Interviewer: What is the starting design, and how does it sit? The target is a DUF6504 domain-containing protein from a Chloroflexota bacterium, possibly just one domain of it, and the binder is a 94-residue minibinder.

Target: MSHFWPAALPIEVDGDETAAPARITWRCRSLRIARVLERWRIDEAWWQRRIWREYFVVYTEDGLILAVYRDLGTRRWWLQRIYD

Starting binder: SIKIMLEILISLHNKLIALYDDYKNKGGSEIRFILAHDNWAVRMKEFAEVAKGSDVDKKKLKEFSALAKEFKKHPKSRETMLKMLDFTKEMLAQ

A model of the two together, with the target as the first chain:
Amino acid sequence: MSHFWPAALPIEVDGDETAAPARITWRCRSLRIARVLERWRIDEAWWQRRIWREYFVVYTEDGLILAVYRDLGTRRWWLQRIYD
Amino acid sequence: SIKIMLEILISLHNKLIALYDDYKNKGGSEIRFILAHDNWAVRMKEFAEVAKGSDVDKKKLKEFSALAKEFKKHPKSRETMLKMLDFTKEMLAQ
Repeated sequence: MSHFWPAALPIEVDGDETAAPARITWRCRSLRIARVLERWRIDEAWWQRRIWREYFVVYTEDGLILAVYRDLGTRRWWLQRIYD
Repeated sequence: SIKIMLEILISLHNKLIALYDDYKNKGGSEIRFILAHDNWAVRMKEFAEVAKGSDVDKKKLKEFSALAKEFKKHPKSRETMLKMLDFTKEMLAQ
């Protein structure tokens, strides 16, 4: 089962600015990252907005797969999809 | 303007076809393709809201929306992806 958040959910991510996420905090849960499965960037126009994101698909130590991204303009992190 | 949105949608549909082909034929990521399709659906919802307030032909908008609904239900249909691209180009030509 998976869930997609169109607007994405704000999350906290531990790691330095250039590193892959090591730990994600969401809804008072701490999710340690076991492996980064995929990593890519998008840089796209949408009207007069810039969608400039770095996506990570990660596998947690608890067995979840998450799609998260860092907004490269604001440097804030977002959770967009959970795979169960 | 609606024409700018349609030009961007053409670009997006071409990218989706390329991601699908990478996934199916070149060992590319299914997760990346599906996520791109999910984000396309978000942008289509925004497009539909803007288009309703525009002077676009309402019959063409209804047909486009029906095709978009089909693509949302069947994201792995290359045929539907191509139909979306072609119809978006048709709407732009108006």

Designer: The binder's second helix lies across the target's strands, with binder L35 against target F4, W40, Y55, A67 and R81. Its first helix meets target W46 and W47. Nothing here is measured in a lab: the structures and the effect of every swap come from a computer model.

Interviewer: The first variant is A36M. What does the binder's alanine do?

Designer: It sits in the second helix with no steady target contact. Computed binding goes up with the swap, and this becomes the current lead. Methionine reaches target W40 and Y55, probably filling space beside those rings that alanine leaves empty.

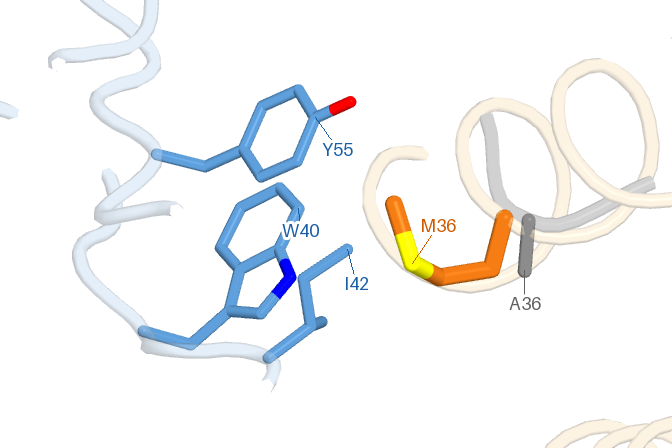
A36M beside target W40, I42 and Y55, with the old side chain gray, the new one orange and target residues blue. The close-ups each come from a single predicted structure, whose polar contacts are dashed; only those that persist from model to model count as bonds in the text.

Interviewer: What about M36R together with F47Y?

Designer: Binder M36 rests on target W40 and Y55, while F47, in the same helix, grazes target W46. The pair is predicted to weaken binding greatly, and the model finds no reliable placement. A charge in that aromatic patch may be costly, but the two swaps can't be separated.

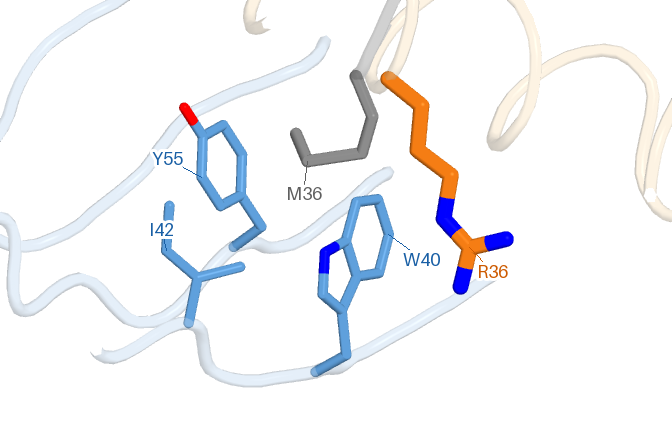
M36R with target W40, I42 and Y55.

Interviewer: And L12I?

Designer: This first-helix leucine lies against target E44. By the model, the variant is far less likely to bind, with no trustworthy pose. Isoleucine branches close to the backbone, which might disturb the helix or its fit, though the contacts don't explain so large a drop.

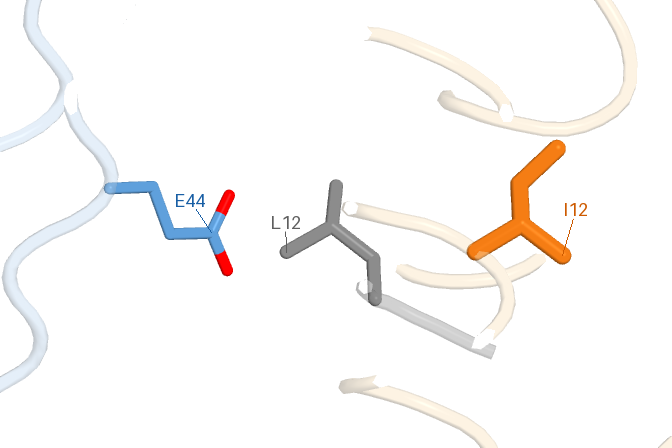
L12I next to target E44.

Interviewer: What happens with N39S?

Designer: Binder N39, in the second helix, hydrogen-bonds to target R53, Y55 and Q80. Computed binding goes down sharply, and the binder has no convincing position. Asparagine's amide both donates and accepts hydrogen bonds, and serine is probably too short to serve the same partners.

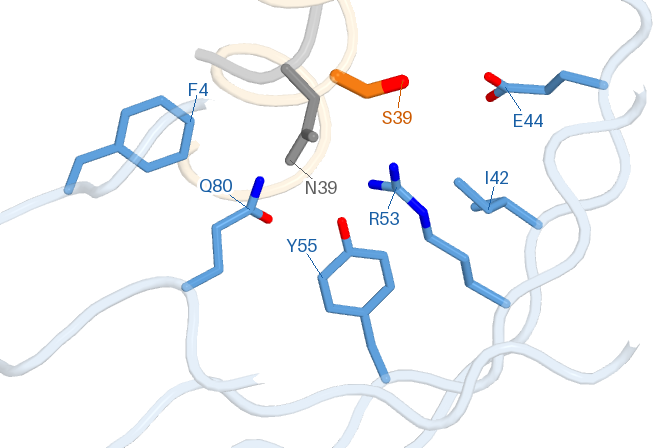
N39S, laid onto the earlier design's pose, with target F4, I42, E44, R53, Y55 and Q80.

Interviewer: How does I8Q with I34K fare?

Designer: On the first helix, I8 leans on target A45 and W46; on the second, I34 just brushes target R81. The combination is predicted to be beneficial and becomes the current lead, retaining M36. Glutamine keeps the packing and adds a hydrogen bond to the backbone of target W47, while K34 makes no steady contact. That bond is a plausible reason, but neither swap appears alone.

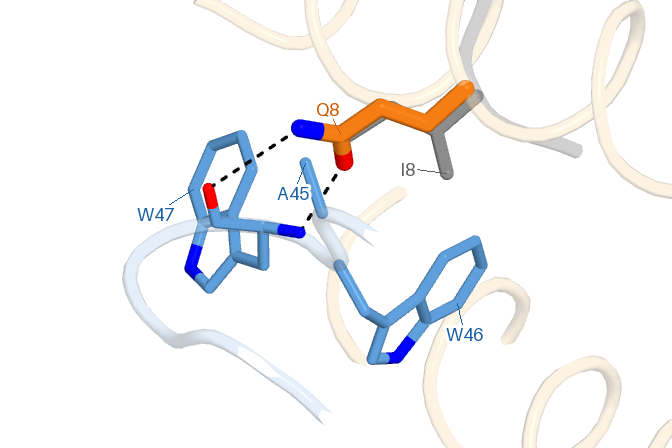
I8Q with target A45, W46 and W47.

Interviewer: What does L35E do?

Designer: It replaces the leucine nestled among target F4, W40, Y55, A67 and R81. The swap is predicted to be neutral, so the lead keeps leucine. Glutamate loses target F4 and Y55, but forms a salt bridge with R81 and a hydrogen bond to Y83. Those polar gains seem to offset the lost packing.

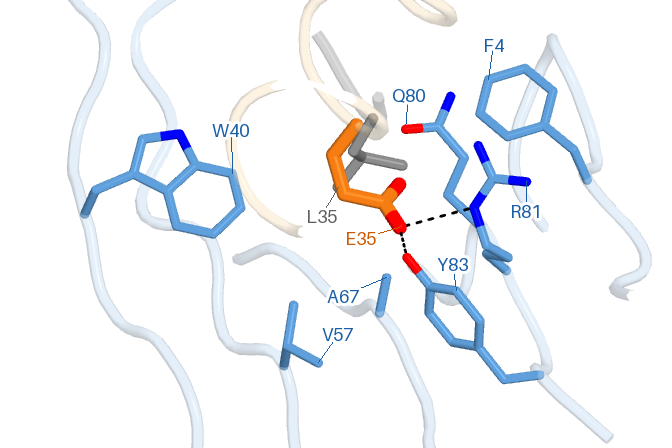
L35E among target F4, W40, V57, A67, Q80, R81 and Y83.

Interviewer: And N14S?

Designer: This first-helix asparagine has no lasting contact with the target. Computed binding stays about level, and the lead is unchanged. Serine makes no steady contact either, which probably explains the indifference.

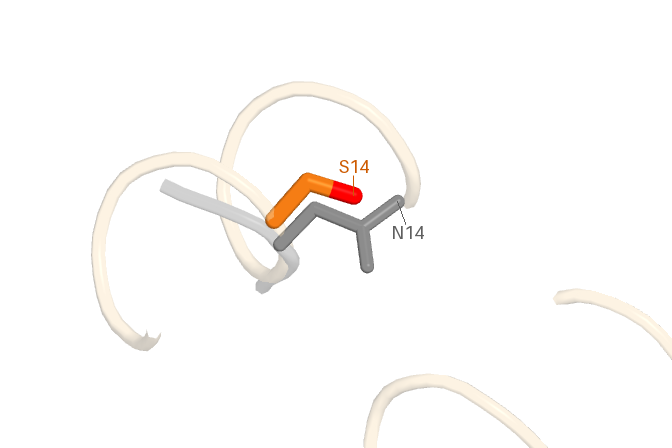
N14S, with no target residue close enough to draw.

Interviewer: Suppose K15R, L35Y, N39W and V42A come together.

Designer: Binder K15, on the first helix, skims target D43 and E44. On the second, L35 fills its aromatic patch, N39 bonds to target R53, Y55 and Q80, and V42 covers target F4 and P6. The set is predicted to be strongly deleterious, leaving no dependable pose. Large rings may crowd the center while removing the amide's bonds, but no single swap can be blamed.

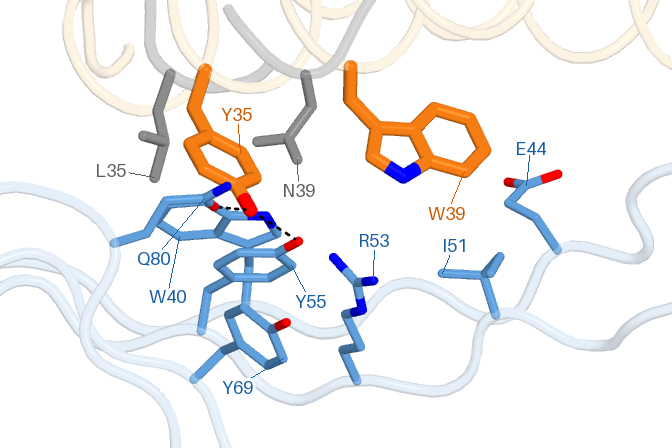
L35Y and N39W with target W40, E44, I51, R53, Y55, Y69 and Q80.

Interviewer: What about Q8R and S29N?

Designer: Binder Q8 packs against target A45 and W46 and bonds to W47's backbone. S29, in the loop before the second helix, hydrogen-bonds to target E38. Computed binding goes down a long way. Arginine bonds to the backbone of target A45 instead, asparagine hardly reaches E38, and binder N39 loses target R53. The altered hydrogen bonds could account for it, though each swap's share is unknown.

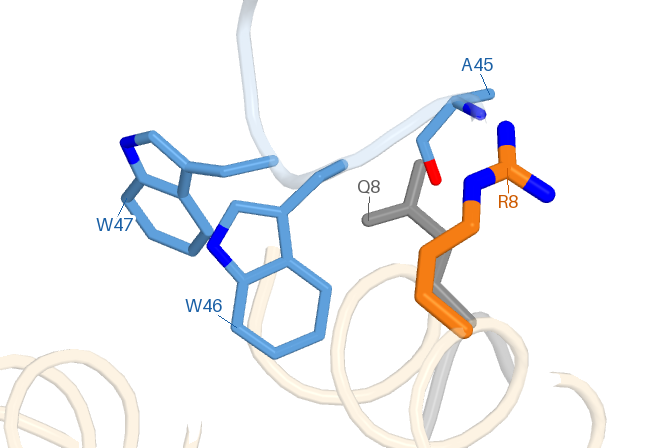
Q8R beside target A45, W46 and W47.

Interviewer: How about S1A, M5D, E46T and F47V?

Designer: At the binder's start, S1 grazes target W47 and M5 lies on W46 and W47. Binder E46, in the second helix, hydrogen-bonds to target W46 and pairs with R49, and F47 lightly touches target W46. The model makes this variant much less likely to bind. A1 and T46 have no steady contacts, D5 trades packing for a bond to target W47's backbone, and V47 meets both tryptophans. Losing methionine's cover and glutamate's partners may outweigh the additions.

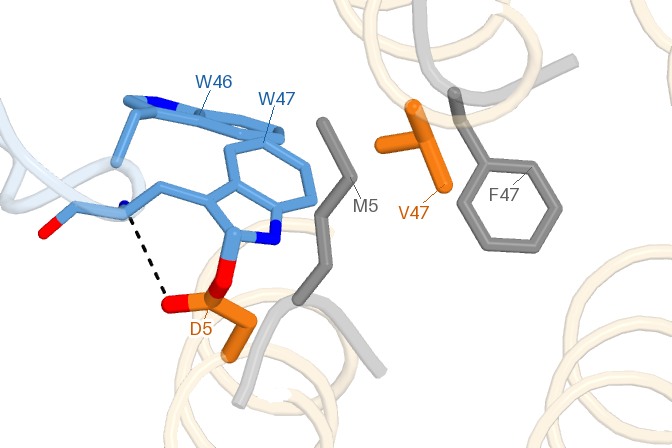
M5D and F47V with target W46 and W47.

Interviewer: Take L12F, M36Q, R43Y and F87K.

Designer: Binder L12 now only grazes target E44, and M36 sits on target W40 and Y55. R43, in the second helix, forms a salt bridge with target E44 and lies along W46 and I51. F87, in the fourth helix, has no steady contact. Together the swaps are predicted to weaken binding. F12, Q36 and Y43 all engage target E44, and K87 stays clear, but binder L35 loses target F4, Y55 and R81. The added contacts apparently don't repay the loss of central packing.

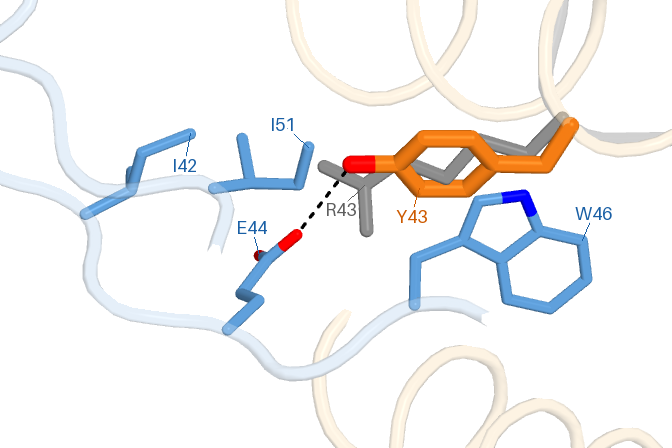
R43Y with target I42, E44, W46 and I51.

Interviewer: And Y23W with S65T?

Designer: These lie in the first and third helices, and neither holds the target. Computed binding is essentially unchanged, so the lead stands. The new residues also lack steady contacts. Binder R43 loses its salt bridge to target E44 while L12 gains packing, so that bridge may be dispensable.

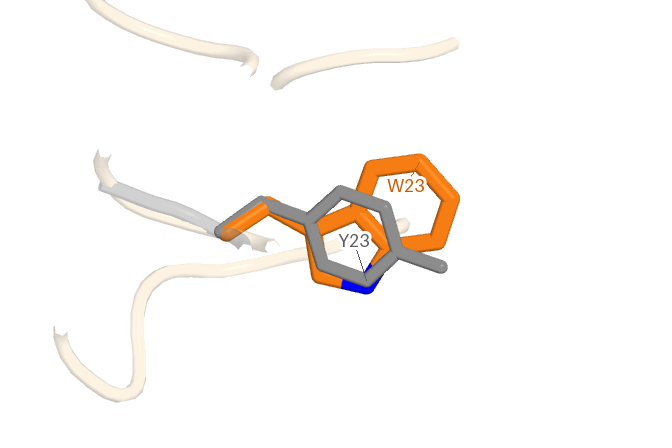
Y23W, with no target residue near enough to show.

Interviewer: What follows from R32G?

Designer: This second-helix arginine pairs with target E38 and lies against W40. The swap is predicted to weaken binding severely. Glycine scarcely touches target W40, and binder L35 loses target F4, A67 and R81. Arginine likely helps seat the helix, and glycine's flexibility may loosen it further.

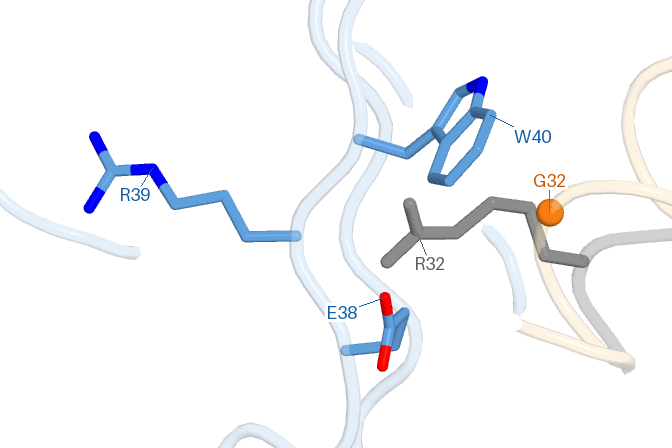
R32G near target E38, R39 and W40.

Interviewer: Consider Q8W, L9V, K15R and E46D.

Designer: Binder Q8 bonds to target W47's backbone, and both it and L9 contact target W46. K15 brushes target D43 and E44, while E46 bonds to target W46 and pairs with R49. The group is predicted to be deleterious. W8 packs against target A45, W46 and W47, V9 still meets W46, R15 pairs with E44, and D46 keeps R49. However, the hydrogen bonds from binder positions 8 and 46 are gone, which may be the cost.

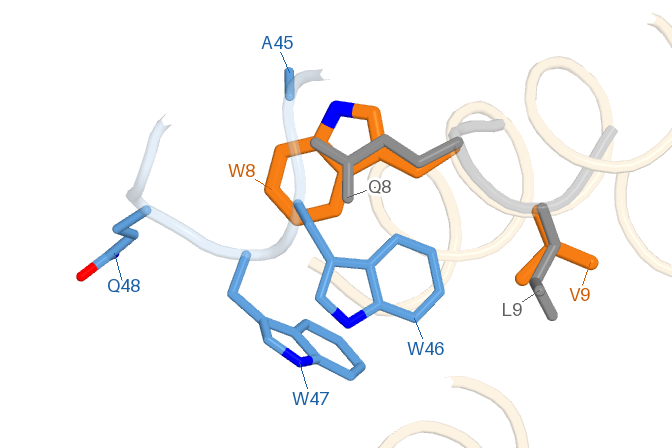
Q8W and L9V with target A45, W46, W47 and Q48.

Interviewer: And V50A?

Designer: This second-helix valine touches target W47. The swap is predicted to be neutral, and the lead keeps valine. Alanine gives up the contact, which suggests it contributes little.

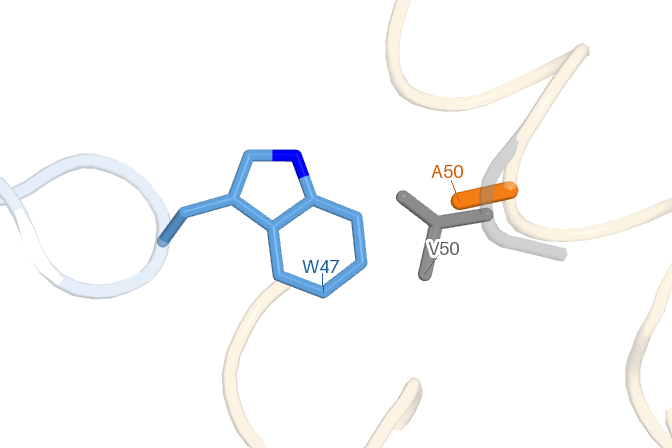
V50A beside target W47.

Interviewer: What about L12M, W40Q, M44Y and E79K?

Designer: Binder L12 skims target E44. The binder's own W40 and M44, in the second helix, and E79, in the fourth, have no steady target contacts. Computed binding goes up, making this the current lead. Flexible, unbranched M12 reaches target E44 and W46, while the other new residues stay off the target. Binder R43 again loses its salt bridge. Methionine is the visible candidate, but the others could help through the binder's fold.

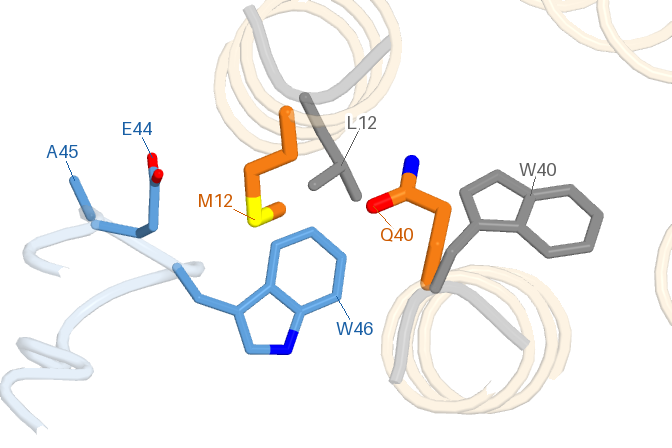
L12M and W40Q with target E44, A45 and W46.

Interviewer: What does S29V do?

Designer: It removes the loop serine that hydrogen-bonds to target E38. By the model, this variant is less likely to bind. Valine touches target E38 but has no hydroxyl to offer it, and binder N39 loses its bonds to target R53 and Y55. The serine may help hold the second helix in register.

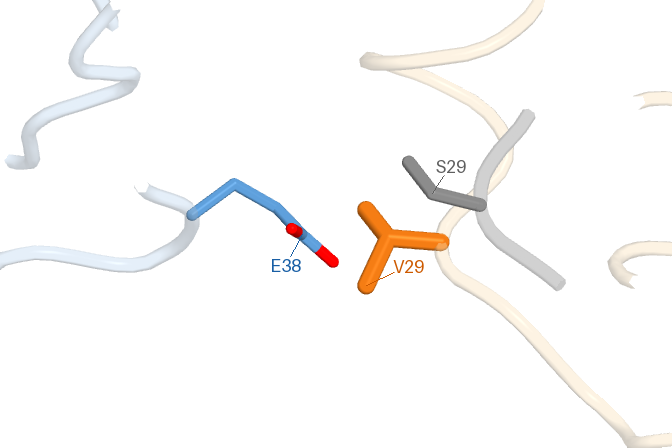
S29V next to target E38.

Interviewer: Which design comes out best overall?

Designer: The one carrying A36M, I8Q, I34K, L12M, W40Q, M44Y and E79K. It is predicted to bind far better than the start, and the model is confident about its interface.

Final binder: SIKIMLEQLISMHNKLIALYDDYKNKGGSEIRFKLMHDNQAVRYKEFAEVAKGSDVDKKKLKEFSALAKEFKKHPKSRKTMLKMLDFTKEMLAQ

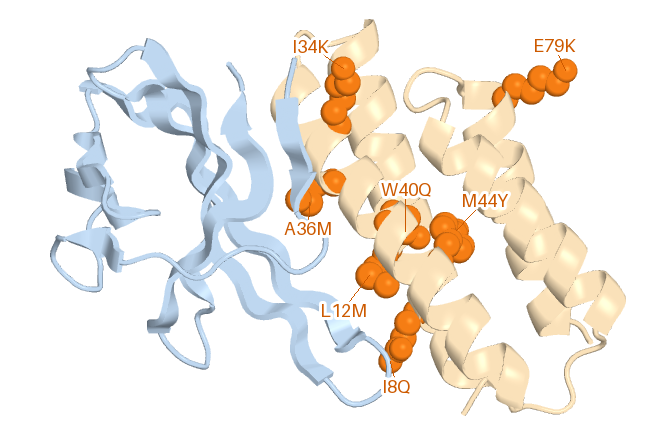
The whole final complex, with the target pale blue, the binder pale orange and side chains that differ from the start as orange spheres.

Interviewer: So what does this target want from a binder?

Designer: The predictions favor a helix across its strands, with methionine at binder 36 against target W40 and Y55, and leucine at 35, though glutamate does about as well there. Around these they favor asparagine at 39 for target R53, Y55 and Q80, arginine at 32 along target W40, and serine at 29 for target E38. The best design also keeps D38 paired with target R81 and V42 on target F4 and P6.

Around target W46 and W47, they favor packing combined with hydrogen bonds: methionines at binder 5 and 12, glutamine at 8 and glutamate at 46, although that evidence comes from grouped swaps. Binder 14, 23, 50 and 65 tolerate the changes tried. The predictions argue against isoleucine at 12, valine at 29, glycine at 32 and serine at 39 and, less certainly, against arginine at 36 or bulky rings at 35 and 39 together.